The target is a HIRAN domain-containing protein from Pseudomonadota.

Target sequence: MNRRSFLSTLTALLGAGGASAATLSLGGQSNTEHRIELLRSPIAGFQYHDGETVWSQLRVADALQLIREADNVHDPRAVRVEWQGHILGYVPRLDNATISYLLDHQQNLQAYITALEESRNPWQRVTFTVHLAT

Starting minibinder sequence: HEEEEEEEEEEIISKLLERAYKELVEFMEEVAEKSRSKKDIEEAKRFFVILLKALQKHGLEELMPKLVPAIKEFLAKVQ

This is the structural model for those sequences.
Amino acid sequence: MNRRSFLSTLTALLGAGGASAATLSLGGQSNTEHRIELLRSPIAGFQYHDGETVWSQLRVADALQLIREADNVHDPRAVRVEWQGHILGYVPRLDNATISYLLDHQQNLQAYITALEESRNPWQRVTFTVHLAT
Amino acid sequence: HEEEEEEEEEEIISKLLERAYKELVEFMEEVAEKSRSKKDIEEAKRFFVILLKALQKHGLEELMPKLVPAIKEFLAKVQ
């Protein structure tokens, strides 16, 4: 099996158990070729924080801040998601292991809103992406 | 017997992921030397993300400090 075929087969098998890395398209050439999309995810716990208070101000493509909460007694891998100083929620527990690892190792992560939806389901309200900036 | 089978399975997975790391490094070197095509660069990024998550999932975190610098060096070369 050649190199490309081996990698393609292995990553397809590994990715079948989880979300695949999606290439974020910015609608053309940009200086973001140094960015690697790590995650596309809803914000967990949106209903418990400031989300409704700022809902009318949120826009797709708005930057989000990722704040490591290493002292969180309920989840030592917790990563808080903020918008302009307001807490919107957290990176879901199932997806935060790699994000917390990279933050703990001083990697540059960039996050922003990719979708907003009026919904009774808090898991459908805000979708965001996280990129490793190289 | 179950304990032995589980250790053998973990060893197989570990060797497979270590090979994947080496193959990814070689793939990135090939792309940087030859094609530098957007398709191949994006494919390398996809392989990197899936492998990074797999290394962490299977407890092979010792390769993660090697993998992150490898992708950064690659992207710097193909600019």

All structures and binding effects described here are computed, not measured.

The first candidate carries Leu17→Tyr + Lys53→Arg and comes out far behind the starting design in the prediction. In the binder's second helix, Arg53 keeps the lysine's hydrogen bond to the backbone of target Leu38. In the first helix, position 17 trades a light contact with target Leu14 for one with Leu13, and the binder slips, losing several contacts with target Phe6 and Arg3. The bulkier tyrosine may be responsible, but the two substitutions cannot be separated.

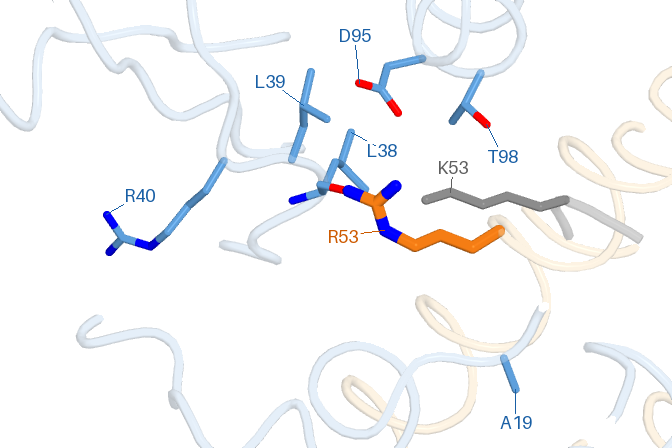
Lys53→Arg, with the old side chain in gray, the new one in orange and target residues, including Leu38, Arg40 and Asp95, in blue. Each close-up shows one of several predicted models, with close polar atoms joined by dashes; a bond that most other predictions lack is treated as absent in the text.

With Leu24→Phe in the first helix, the modelled interface improves. The leucine rests against target Leu7, whereas the phenylalanine only grazes it, so the contacts do not explain the gain. Phe24 is carried forward into the best design so far.

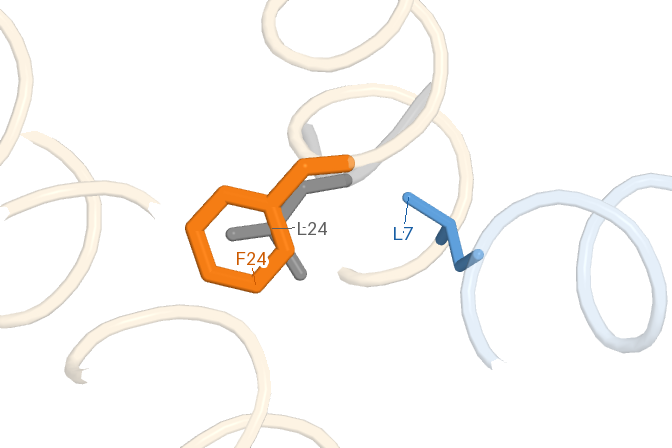
Leu24→Phe beside target Leu7.

Arg19→Lys leaves the prediction essentially unchanged. Both side chains lie against target Phe6, and either can offer an aromatic ring a long aliphatic stem. The substitution is not adopted here.

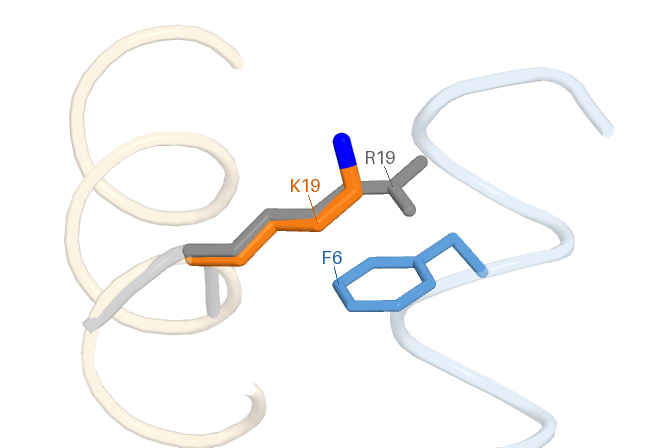
Arg19→Lys beside target Phe6.

For Ala20→Gly + Glu26→Tyr, the predicted effect is strongly negative. Ala20 sits at the edge of target Phe6, Leu7 and Leu10, and Glu26 forms a salt bridge with target Arg3. The candidate cannot be placed reliably on the target. Glycine may loosen the first helix, and tyrosine lacks the charge that pairs with arginine, so either could contribute.

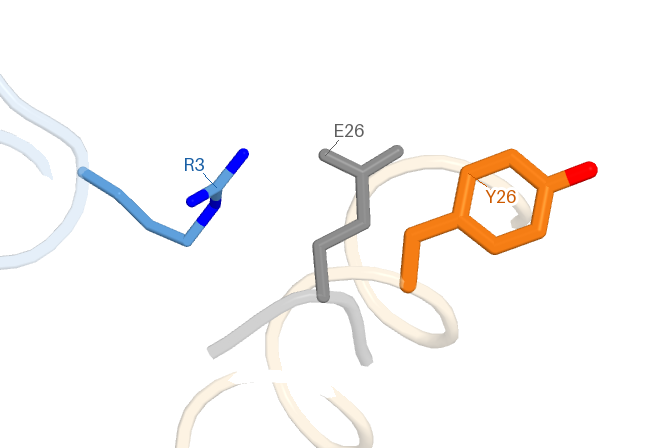
Glu26→Tyr near target Arg3, with the candidate superimposed on the earlier design's pose.

Phe27→Met + Phe48→Leu comes out far behind in the prediction. Binder Phe27 covers target Arg3, Arg4 and Leu7, while Phe48, in the second helix, meets Ile36 and Leu132 on the target's strands. With both rings gone, the model finds no dependable binding arrangement. Hydrophobic character alone is apparently insufficient at one or both sites.

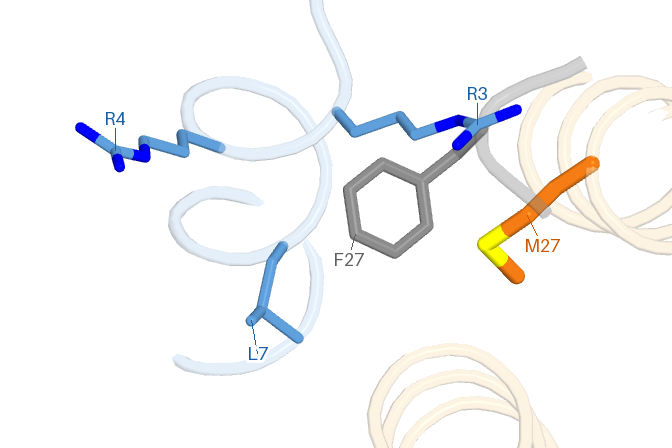
Phe27→Met beside target Arg3, Arg4 and Leu7.

Phe47→Gly makes little difference to the prediction. The second helix loses a ring that lies across target Leu7, Ser8 and Thr11, leaving only glancing contacts. The binder resettles, however, with its Ile13 and Leu17 reaching target Leu13 and its Ala20 meeting Leu10, which may offset the loss. The best design so far keeps Phe47.

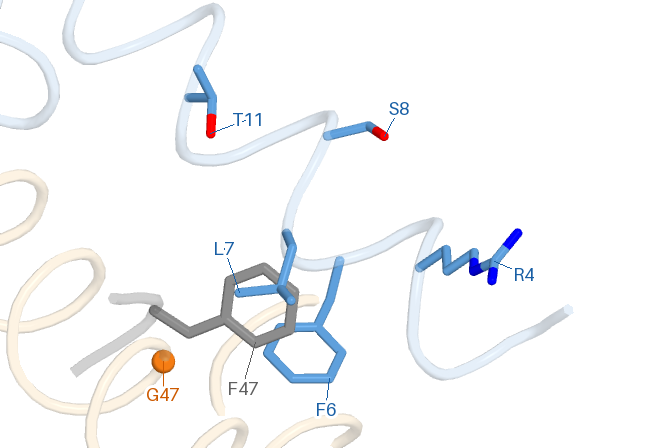
Phe47→Gly among target residues including Leu7, Ser8 and Thr11.

Pro65→Asp, in the third helix, has a positive predicted effect. Proline only brushes target Tyr101, but aspartate forms hydrogen bonds to it through both backbone and side chain. Replacing proline frees a backbone NH and adds a carboxylate suited to a tyrosine hydroxyl. These bonds plausibly outweigh those lost from binder Lys45 and Gln56 to the target backbone. Asp65 joins Phe24 in the best design so far.

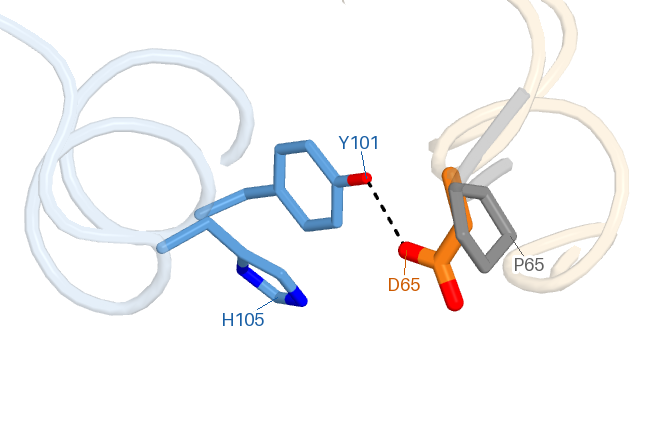
Pro65→Asp near target Tyr101 and His105.

The candidate Arg19→Lys + Gln56→Ala comes out ahead in the prediction. Lys19 again lies against target Phe6, and Ala56, in the second helix, keeps the glutamine's contacts with target Ala97 and Thr98. Elsewhere, binder Val49 gains a contact with target Leu38, and Glu61 with Tyr101. Since Lys19 alone was neutral earlier, Ala56 is the likelier cause, perhaps because a small, helix-favoring residue fits this spot more easily. Both substitutions are carried forward.

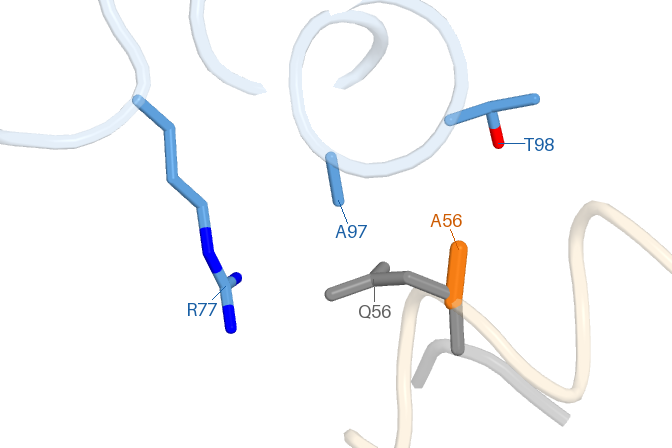
Gln56→Ala near target Arg77, Ala97 and Thr98.

With Phe24→Pro, the modelled interface deteriorates sharply. The phenylalanine by now rests against target Leu7, whereas proline makes no lasting contact and the binder docks differently. Proline cannot donate the backbone hydrogen bond that a helix needs, so it probably distorts the first helix.

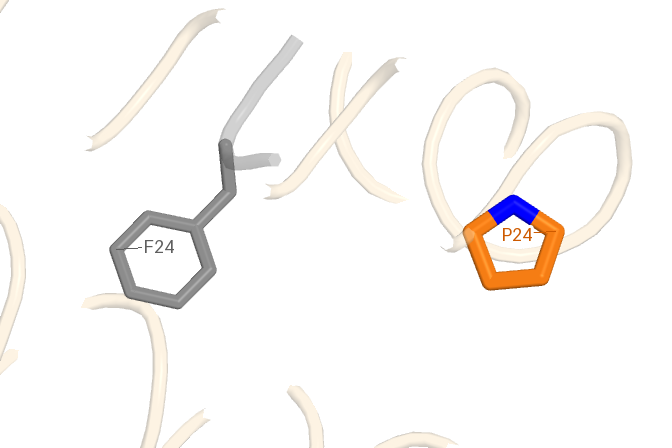
Phe24→Pro, with the earlier binder superimposed on the candidate's pose and no target residue near enough to be drawn.

The predicted effect of Phe48→Val + Lys72→Tyr is strongly negative. Val48 still reaches target Ile36 but loses Leu132. In the third helix, Tyr72 preserves the lysine's hydrogen bond to target Gln107 and adds contacts with Leu132 and Thr134, so added contacts do not guarantee a better prediction. Both candidates that shrink Phe48 fall far behind, suggesting that its ring matters, although neither isolates it.

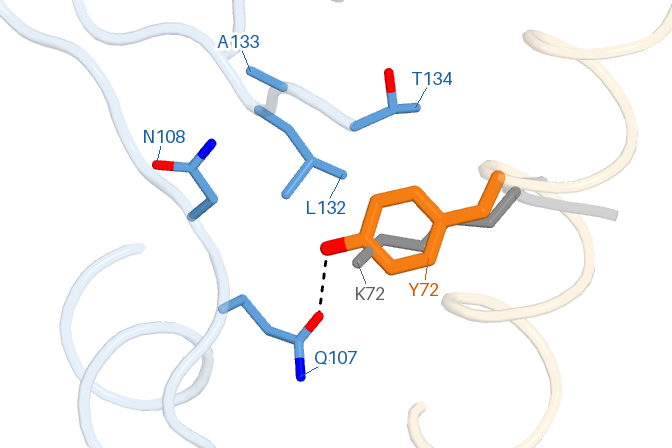
Lys72→Tyr near target Gln107, Leu132 and Thr134.

Ala20→Leu + Leu75→Asp comes out level in the prediction. Leu20 makes fuller contact than alanine, meeting target Phe6, Thr9 and Leu10. In the third helix, Asp75 gives up the leucine's contact with target Ile36 and forms hydrogen bonds to His34 and Thr134. The binder moves and other first-helix contacts are exchanged, so gains and losses may cancel. Neither substitution is kept.

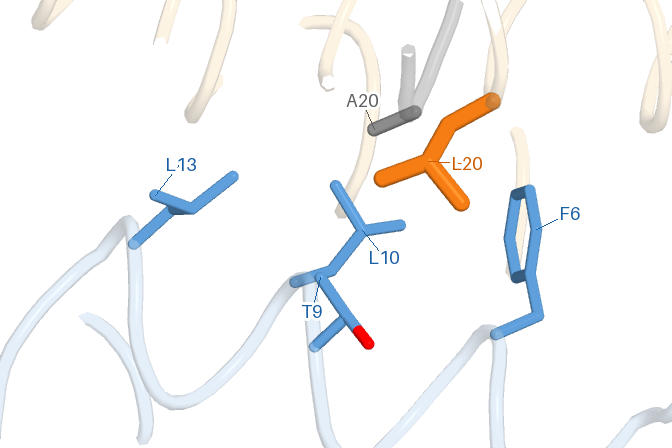
Ala20→Leu beside target Phe6, Thr9, Leu10 and Leu13.

Leu17→Asp falls far behind in the prediction. Leucine lies against target Leu14, while aspartate finds no stable partner. The binder is displaced, and its Glu23 loses the salt bridge to target Arg3. A charged group is a poor match for this hydrophobic surface, and together with the earlier tyrosine candidate, this suggests that position 17 prefers an aliphatic side chain.

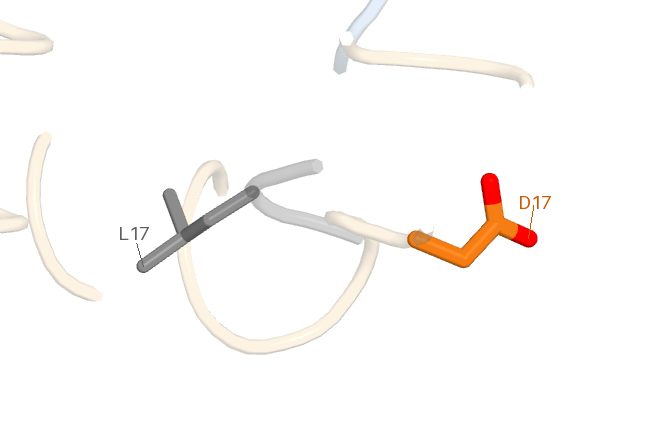
Leu17→Asp, with the earlier binder superimposed on the candidate's pose and no target residue within drawing range.

Lys19→Ser + Phe27→Tyr has no appreciable predicted effect. The short serine no longer reaches target Phe6, and Tyr27 retains only a faint contact with target Arg3. Binder Ala20 picks up Phe6 and Ile71 regains target Ile36, which may compensate. The best design so far is unchanged.

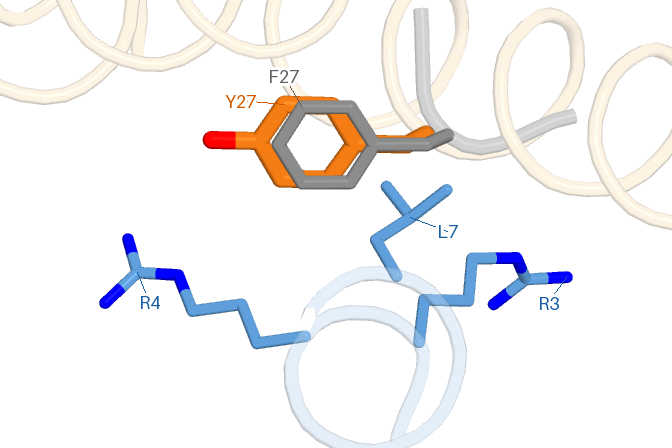
Phe27→Tyr near target Arg3, Arg4 and Leu7.

The modelled interface deteriorates greatly with Ala20→Tyr + Asp40→Lys, and the binder's placement becomes uncertain. Tyrosine may be too large for the space beside target Phe6, Leu7 and Leu10, where leucine was accommodated. In the second helix, Asp40 forms a salt bridge with target Arg4, and lysine would turn that attraction into repulsion. Either could explain the result.

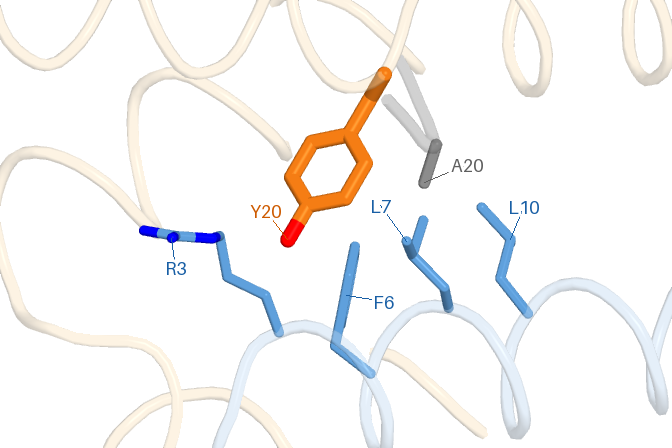
Ala20→Tyr near target Arg3, Phe6, Leu7 and Leu10.

Phe27→Leu + Ile50→Leu leaves the prediction about where it was, and is not adopted. Leu27 keeps the contacts with target Arg3, Arg4 and Leu7, while Leu50, in the second helix, retains target Thr11 but loses Leu14. Position 27 thus seems not to need a ring, which casts more suspicion on Phe48→Leu in the earlier pairing with Phe27→Met.

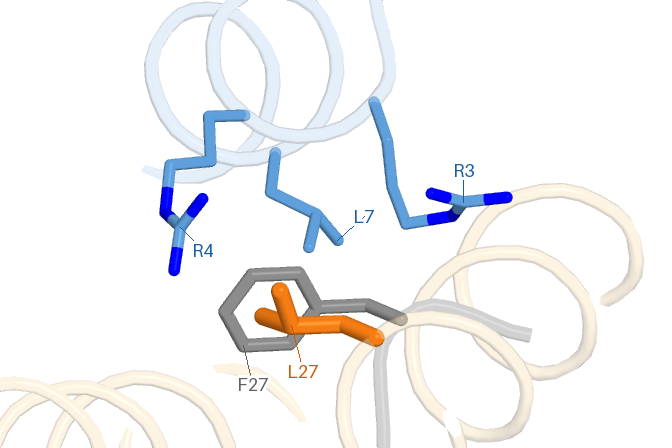
Phe27→Leu beside target Arg3, Arg4 and Leu7.

For Glu30→Ala + Glu42→Asp, the predicted effect is neutral. Ala30 gives up the first helix's salt bridge from that position to target Arg3. In the second helix, Asp42 comes just within reach of target Gln29 and Ser30, where glutamate had no regular partner. The binder shifts, and the lost bridge appears dispensable, perhaps because binder Glu23 and Glu26 also lie near Arg3. Neither substitution is kept.

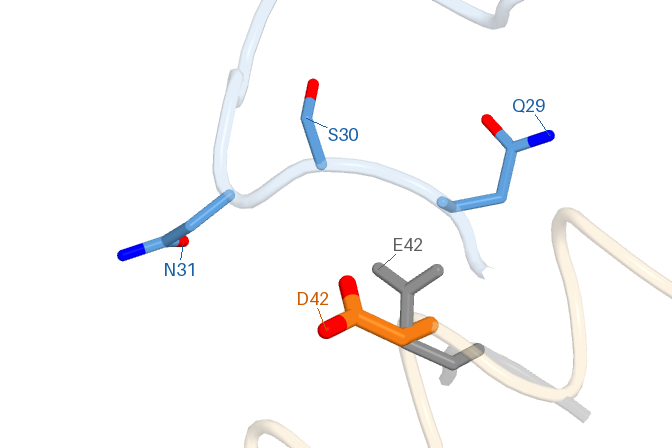
Glu42→Asp near target Gln29, Ser30 and Asn31.

The best design overall carries Arg19→Lys + Leu24→Phe + Gln56→Ala + Pro65→Asp. It comes out far ahead of the starting design in the prediction, with a confidently modelled interface.

Final sequence: HEEEEEEEEEEIISKLLEKAYKEFVEFMEEVAEKSRSKKDIEEAKRFFVILLKALAKHGLEELMDKLVPAIKEFLAKVQ

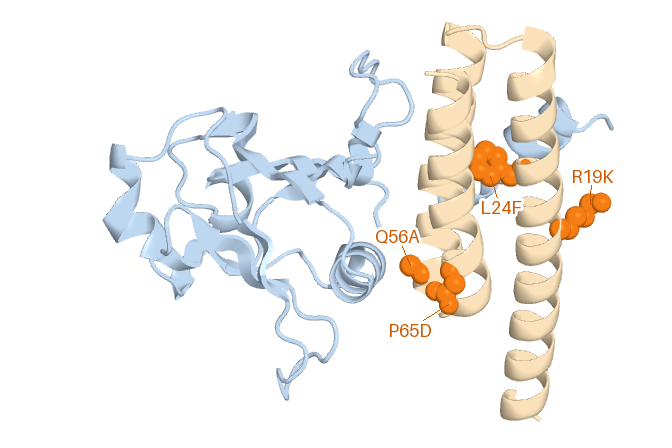
The final complex, with the target in pale blue, the binder in pale orange and the side chains that differ from the start as orange spheres.

The predictions favor a binder that covers the hydrophobic face of the target's N-terminal helix, from Phe6 to Leu14, with nonpolar side chains, notably Leu17 and Phe24. Binder positions 19, 27, 47 and 50 also meet this helix but tolerate some change. Acidic residues at binder positions 23, 26, 30 and 40 and at 43 complement target Arg3 and Arg4, although the one at 30 seems expendable.

On the rest of the target, the predictions favor Phe48 against target Ile36 and Leu132, a small residue at 56 against Ala97 and Thr98, and Asp65 hydrogen bonding to Tyr101. The clearest things to avoid are proline at binder position 24 and aspartate at 17. Paired substitutions also argue, less certainly, against tyrosine at 17, glycine or tyrosine at 20, a smaller side chain at 48, and removing or reversing the negative charge at 26 or 40.